Scientist: The target is the transcriptional regulatory protein FixJ from Hartmannibacter diazotrophicus.

Target sequence: MKIAVIEDDAAVADALVALCAAGGCDLQRFHSAEAFLATVKLDEIDVVVVDLGLPGISGREVIQRLQDIPDGPRVVVISGKSDREIRHELRGLHQTQFLRKPPTGDWLGEIIPSAK

Starting minibinder: SMIKYDLGKPRKENVANALKQAEEMSDEELKEAYLKYKKLVEERVAEKEAEKEDGFSSEEWLLFLIDNMVAFVYKKRLEEQ

Colleague: All structures and binding effects here come from a prediction model, not from laboratory measurements.

Scientist: What does L19M+F72H do to the binder?

Colleague: It ranks better and becomes the working design. M19, in the binder's first helix, rests on target A22 as leucine did. In the third helix, F72 lay against target D106, L108 and G109; histidine keeps the first two, reaches A115 and hydrogen-bonds to D106. A ring with a polar partner plausibly helps, though the swaps aren't separated.

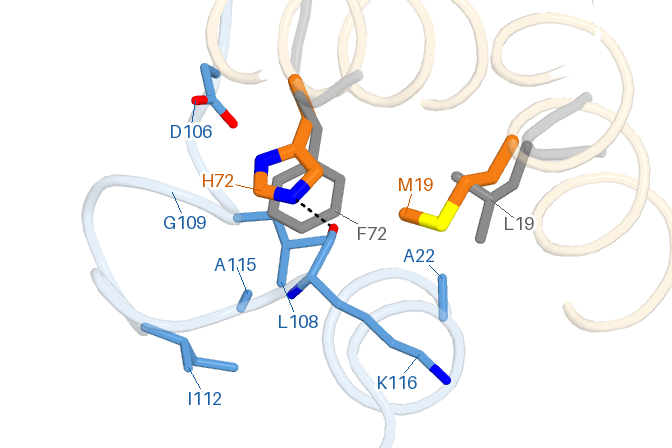
F72H and L19M near target A22, D106 and L108, with old side chains gray, new ones orange and target residues blue. These views use one predicted model apiece and draw its polar contacts as dashes; the discussion ignores those that don't recur across predictions.

Scientist: And V15D+F56L?

Colleague: That variant is far less likely to bind, by the model, which cannot place it reliably. Binder V15 touched target A18, and F56, in a loop, touched target P102. A charge against alanine's methyl group could be costly, as could losing the ring against proline, but there are no dependable new contacts to check.

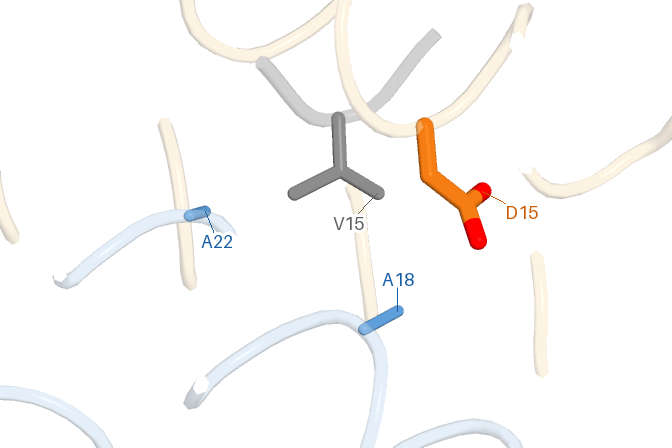
V15D beside target A18 and A22.

Scientist: How about K12I+D67S?

Colleague: The ranking hardly moves, so the working design stays. Binder I12 meets target A18 as lysine did. Serine gives up the hydrogen bond from binder D67 to the target's G105 backbone and finds no lasting contact. Either that bond is worth little or isoleucine offsets its loss.

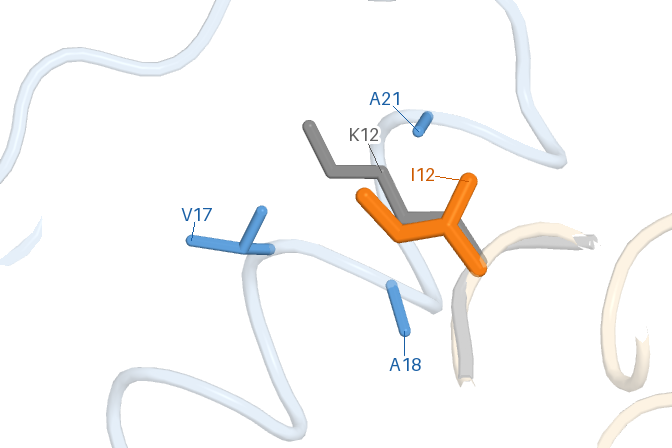
K12I with target V17, A18 and A21.

Scientist: What comes of R11I+M19K+D67F+H72F?

Colleague: The calculation strongly disfavors it. On the binder, I11 only grazes target D14 and A18, while K19 adds a hydrogen bond to the target's A22 backbone. F67 and F72 still touch the target but cannot hydrogen-bond to its G105 and D106. Those losses may matter, though the blame can't be divided among four swaps.

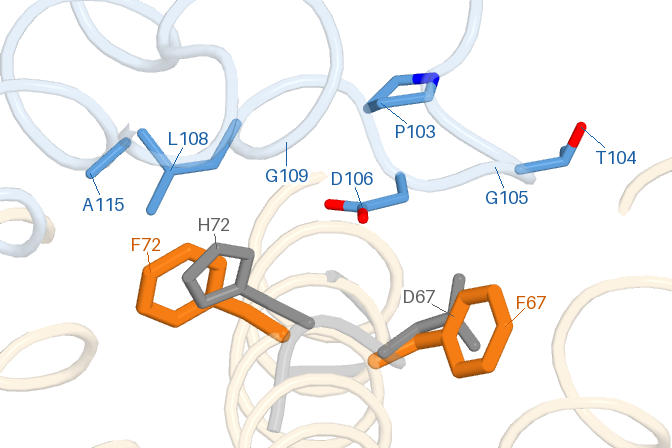
H72F and D67F around target T104, G105, D106 and L108.

Scientist: Next is N68Q+H72K.

Colleague: It ranks far worse. Binder N68 hydrogen-bonds to the backbone of target P103, G105 and W107; the longer glutamine loses the P103 bond. K72 touches only target L108, missing D106 despite its opposite charge. I infer that precise reach matters more here than simply being polar.

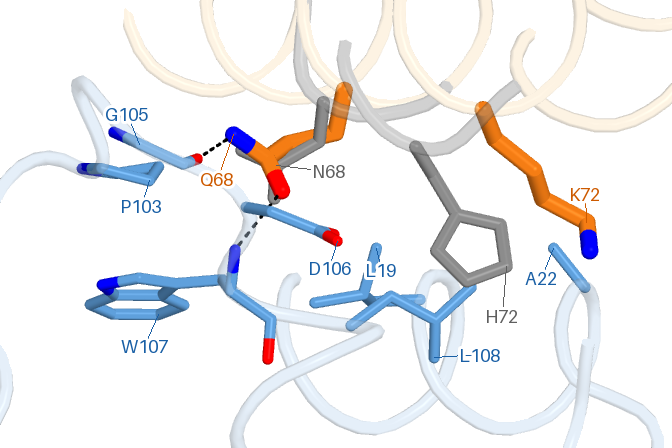
N68Q and H72K near target P103, G105, D106 and W107.

Scientist: What about L65Q+H72Y?

Colleague: That is inferior by the score. Binder L65 covered target A15 and L19; glutamine bonds to the A15 backbone but leaves L19. Y72 lies against target D106 without histidine's hydrogen bond, and binder N68 loses its bond to target W107. The new bond apparently doesn't repay these losses.

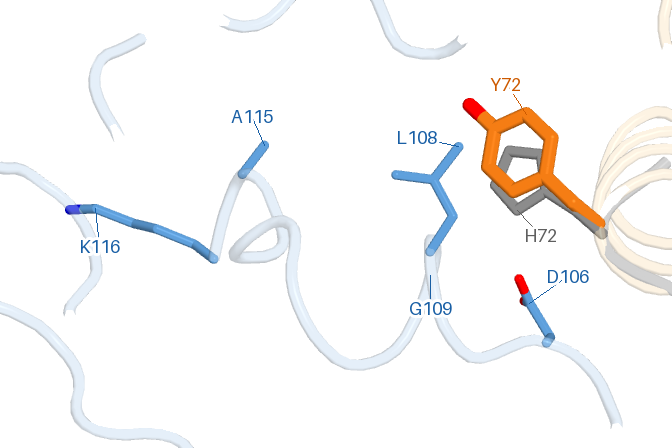
H72Y beside target D106, L108 and G109.

Scientist: And K12L+V15L in the first helix?

Colleague: The model rates it about level, so neither swap is kept. Binder L12 extends from target A18 to A21 and A22, while binder L15 stays on A18. This alanine-rich surface seems to accept leucine without rewarding the extra contact.

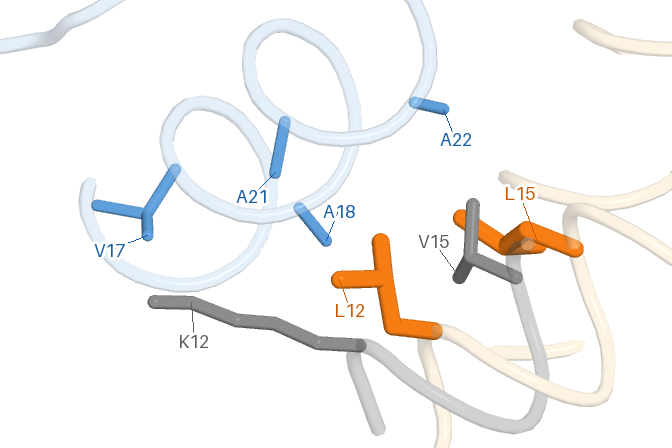
K12L and V15L facing target A18, A21 and A22.

Scientist: How does K12M+H72L fare?

Colleague: It is predicted to bind much more weakly. Binder M12 retains target A18, but L72 keeps only target L108, losing A115 and the bond to D106. Since position 12 has seemed tolerant, I suspect the missing histidine.

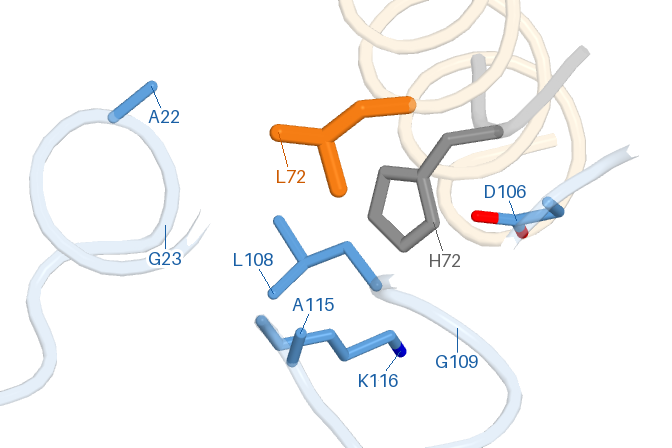
H72L with target D106, L108 and A115.

Scientist: What happens with R11H+V15W+F64Y+D67E?

Colleague: It ranks far worse, with no trustworthy bound arrangement. Previously, binder R11 and V15 met target A18, F64 covered target P102 to T104, and D67 bonded to target G105. Tryptophan might be too bulky for valine's place, but the contacts can't settle that.

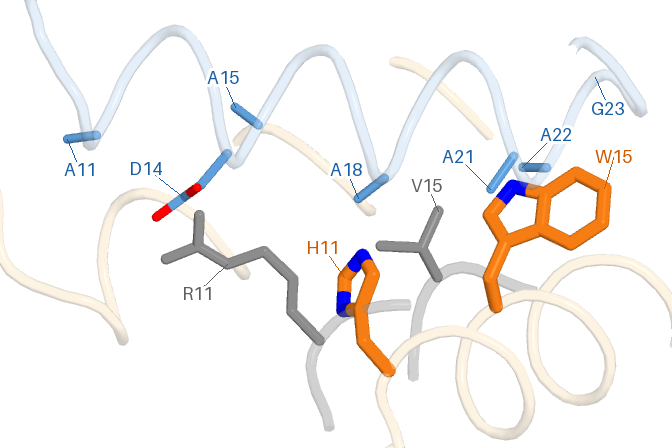
V15W and R11H overlaid on the working design's pose, near target D14, A15 and A18.

Scientist: And F56I+L65I?

Colleague: The calculation disfavors it heavily. Binder I56 still touches target P102, but I65 holds only target A15, losing L19, and binder F64 slips off target T104. Both swaps remain hydrophobic, so shape probably matters: isoleucine branches nearer the backbone than either residue it replaces.

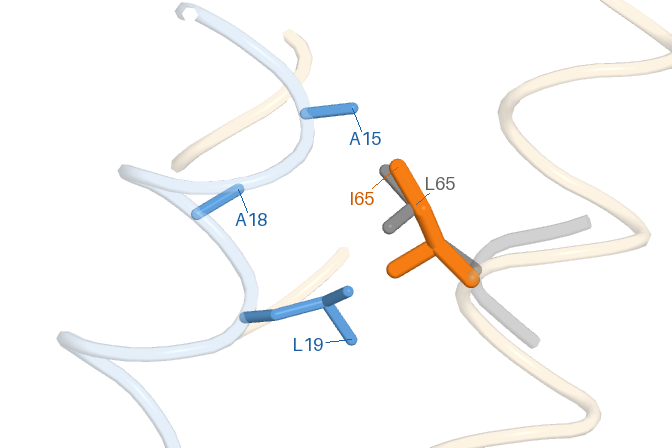
L65I next to target A15, A18 and L19.

Scientist: What does K12L+A71S give?

Colleague: Essentially a tie, and the working design stands. Binder L12 stays on target A18, and S71, in the third helix, touches target G105 and D106 just as alanine did. Serine is presumably small enough to fit the same space.

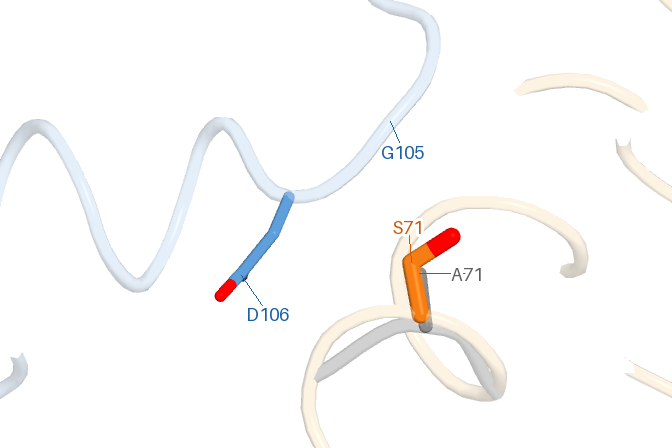
A71S beside target G105 and D106.

Scientist: Now R11I+F64H+L65D+H72Y?

Colleague: By the model, it is much less likely to bind. Binder I11 spreads over target D14, A15 and A18, and H64 bonds to the target's P103 backbone. However, binder N68 loses its own P103 bond, Y72 leaves target D106, and D65 sets a charge against target A15 and L19. Burying that charge is one plausible penalty.

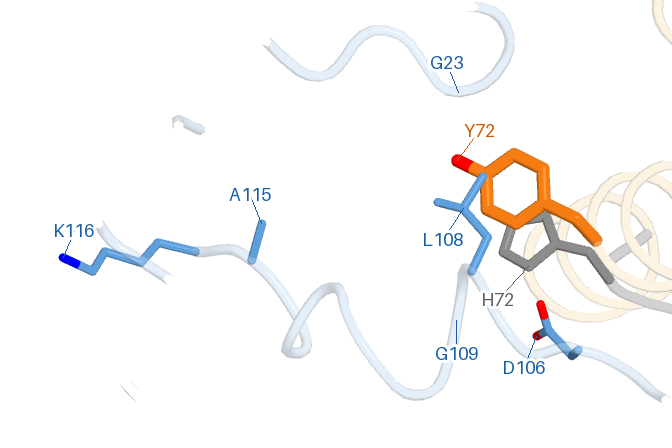
H72Y near target D106, L108 and A115.

Scientist: How about F56Q+A71L?

Colleague: It ranks worse. Binder Q56 still meets target P102, without a ring to lay against it. L71 keeps target D106 but loses G105, and binder D67's bond to G105 disappears too. The larger leucine may disturb the fit against this loop.

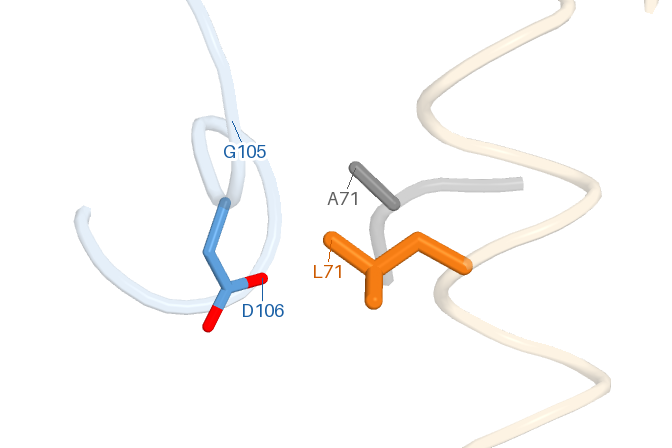
A71L with target G105 and D106.

Scientist: And K12I+D67Q?

Colleague: This is superior by the score and becomes the working design. Binder I12 stays on target A18. Q67 preserves aspartate's bond to the target's G105 backbone and also lies against T104 and G105. K12I+D67S made no difference, so glutamine outperforms serine here, probably because its longer, neutral side chain both reaches the loop and bonds to it.

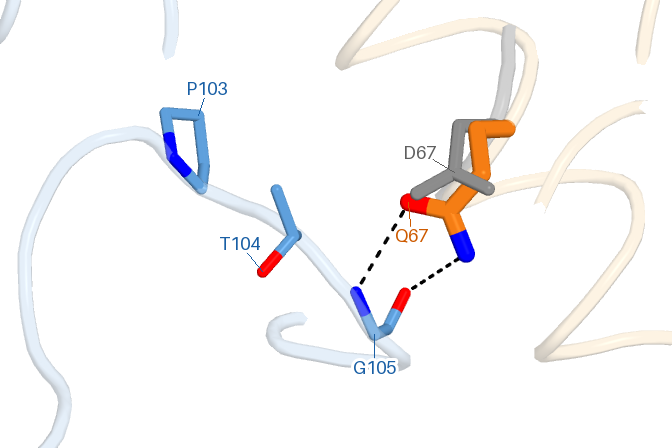
D67Q alongside target P103, T104 and G105.

Scientist: From there, what does R11K+F64V+Q67R+E79I do?

Colleague: It is predicted to bind more weakly. On the binder, K11 adds target D14, V64 keeps both target prolines, R67 bonds to the target's T104 and G105 backbone, and I79 loses glutamate's faint touch on target S114. Meanwhile binder N68 loses its G105 bond, and M19 and V41 leave target A22 and T104. The gains may come at the expense of established contacts.

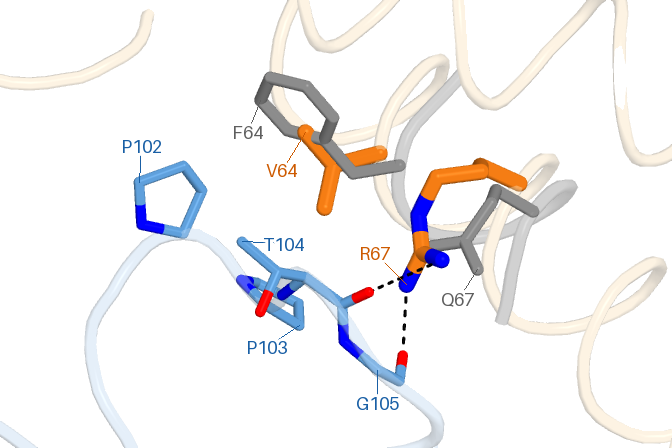
Q67R and F64V along target P102 to G105.

Scientist: What about W61Q+A71S?

Colleague: The calculation disfavors it. Binder W61, in the third helix, bridged target A11, V12, A15 and P103; glutamine merely brushes A11. S71 skims target G105 and D106 like alanine. As A71S appeared harmless earlier, losing tryptophan's broad hydrophobic face is the likelier cause.

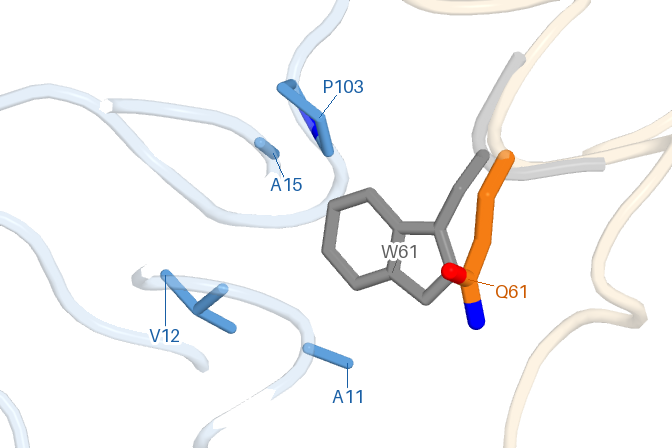
W61Q with target A11, V12, A15 and P103.

Scientist: And I12K+Q67Y?

Colleague: That ranks worse. Binder K12 still touches target A18, while Y67 bonds to the target's T104 backbone and abandons G105. The rigid ring may suit this loop less well than glutamine, though restoring lysine could also contribute.

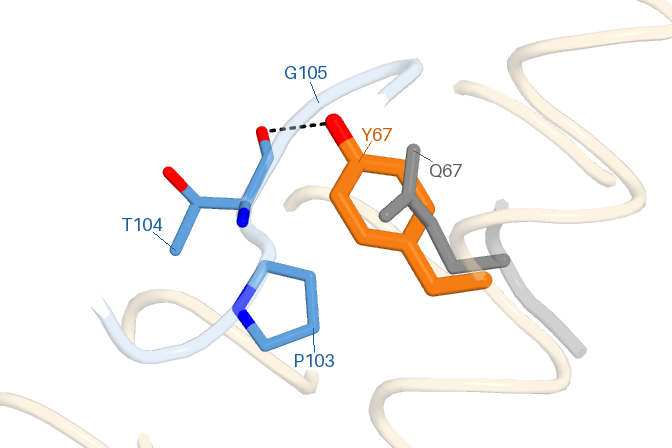
Q67Y near target T104 and G105.

Scientist: What is the outcome of R11L+F56Y+F64L+A71S?

Colleague: The model finds it more likely to bind, and all four swaps enter the working design. Binder L11 touches target D14 as well as A18. Y56 keeps a ring on target P102, L64 retains target P102 and P103, and S71 still skims the loop. Leucine may cover the target helix better than arginine, but such similar contacts don't clearly explain the gain.

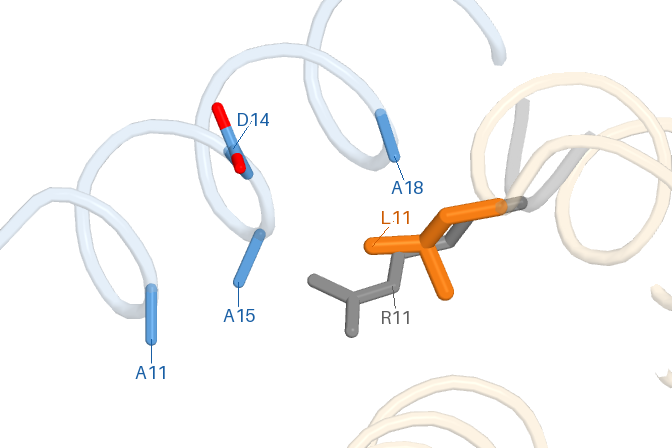
R11L beside target D14, A15 and A18.

Scientist: Which design comes out best overall?

Colleague: That last one, which ranks far better than the start and has a confidently predicted interface. It carries R11L+K12I+L19M+F56Y+F64L+D67Q+A71S+F72H.

Final sequence: SMIKYDLGKPLIENVANAMKQAEEMSDEELKEAYLKYKKLVEERVAEKEAEKEDGYSSEEWLLLLIQNMVSHVYKKRLEEQ

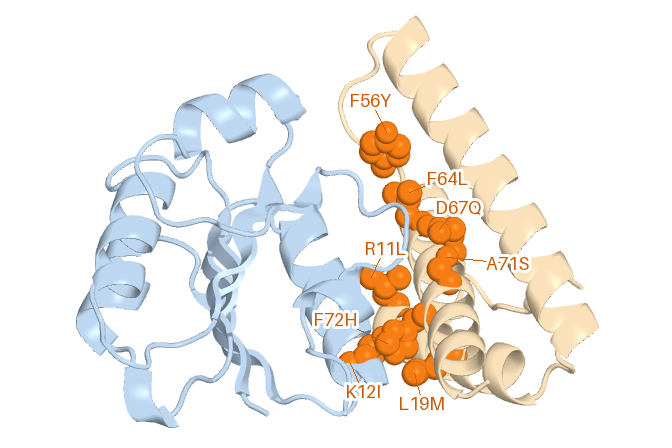
The final complex, with the target pale blue, the binder pale orange and side chains that differ from the start as orange spheres.

Scientist: So what does this target want from a binder?

Colleague: The predictions favor hydrophobic cover on its alanine-rich helix and prolines, with well-placed hydrogen bonds along its P103 to W107 stretch. Binder positions 11, 12, 15 and 19 face that helix with modest nonpolar side chains, and 12 is fairly forgiving. Binder W61 bridges the helix and target P103, while L65 covers target A15 and L19. Around the target's prolines, the favored designs have an aromatic ring at binder 56 and leucine or phenylalanine at 64, with V41 and V45 supporting from the second helix.

For hydrogen bonds, they favor binder Q67 and N68 against the loop backbone and H72 against target D106, with a small residue at 71. They argue against charge or great bulk at binder 15, polar residues or isoleucine at 65, and replacing W61, N68 or H72. Since swaps always came in groups, these preferences remain inferences.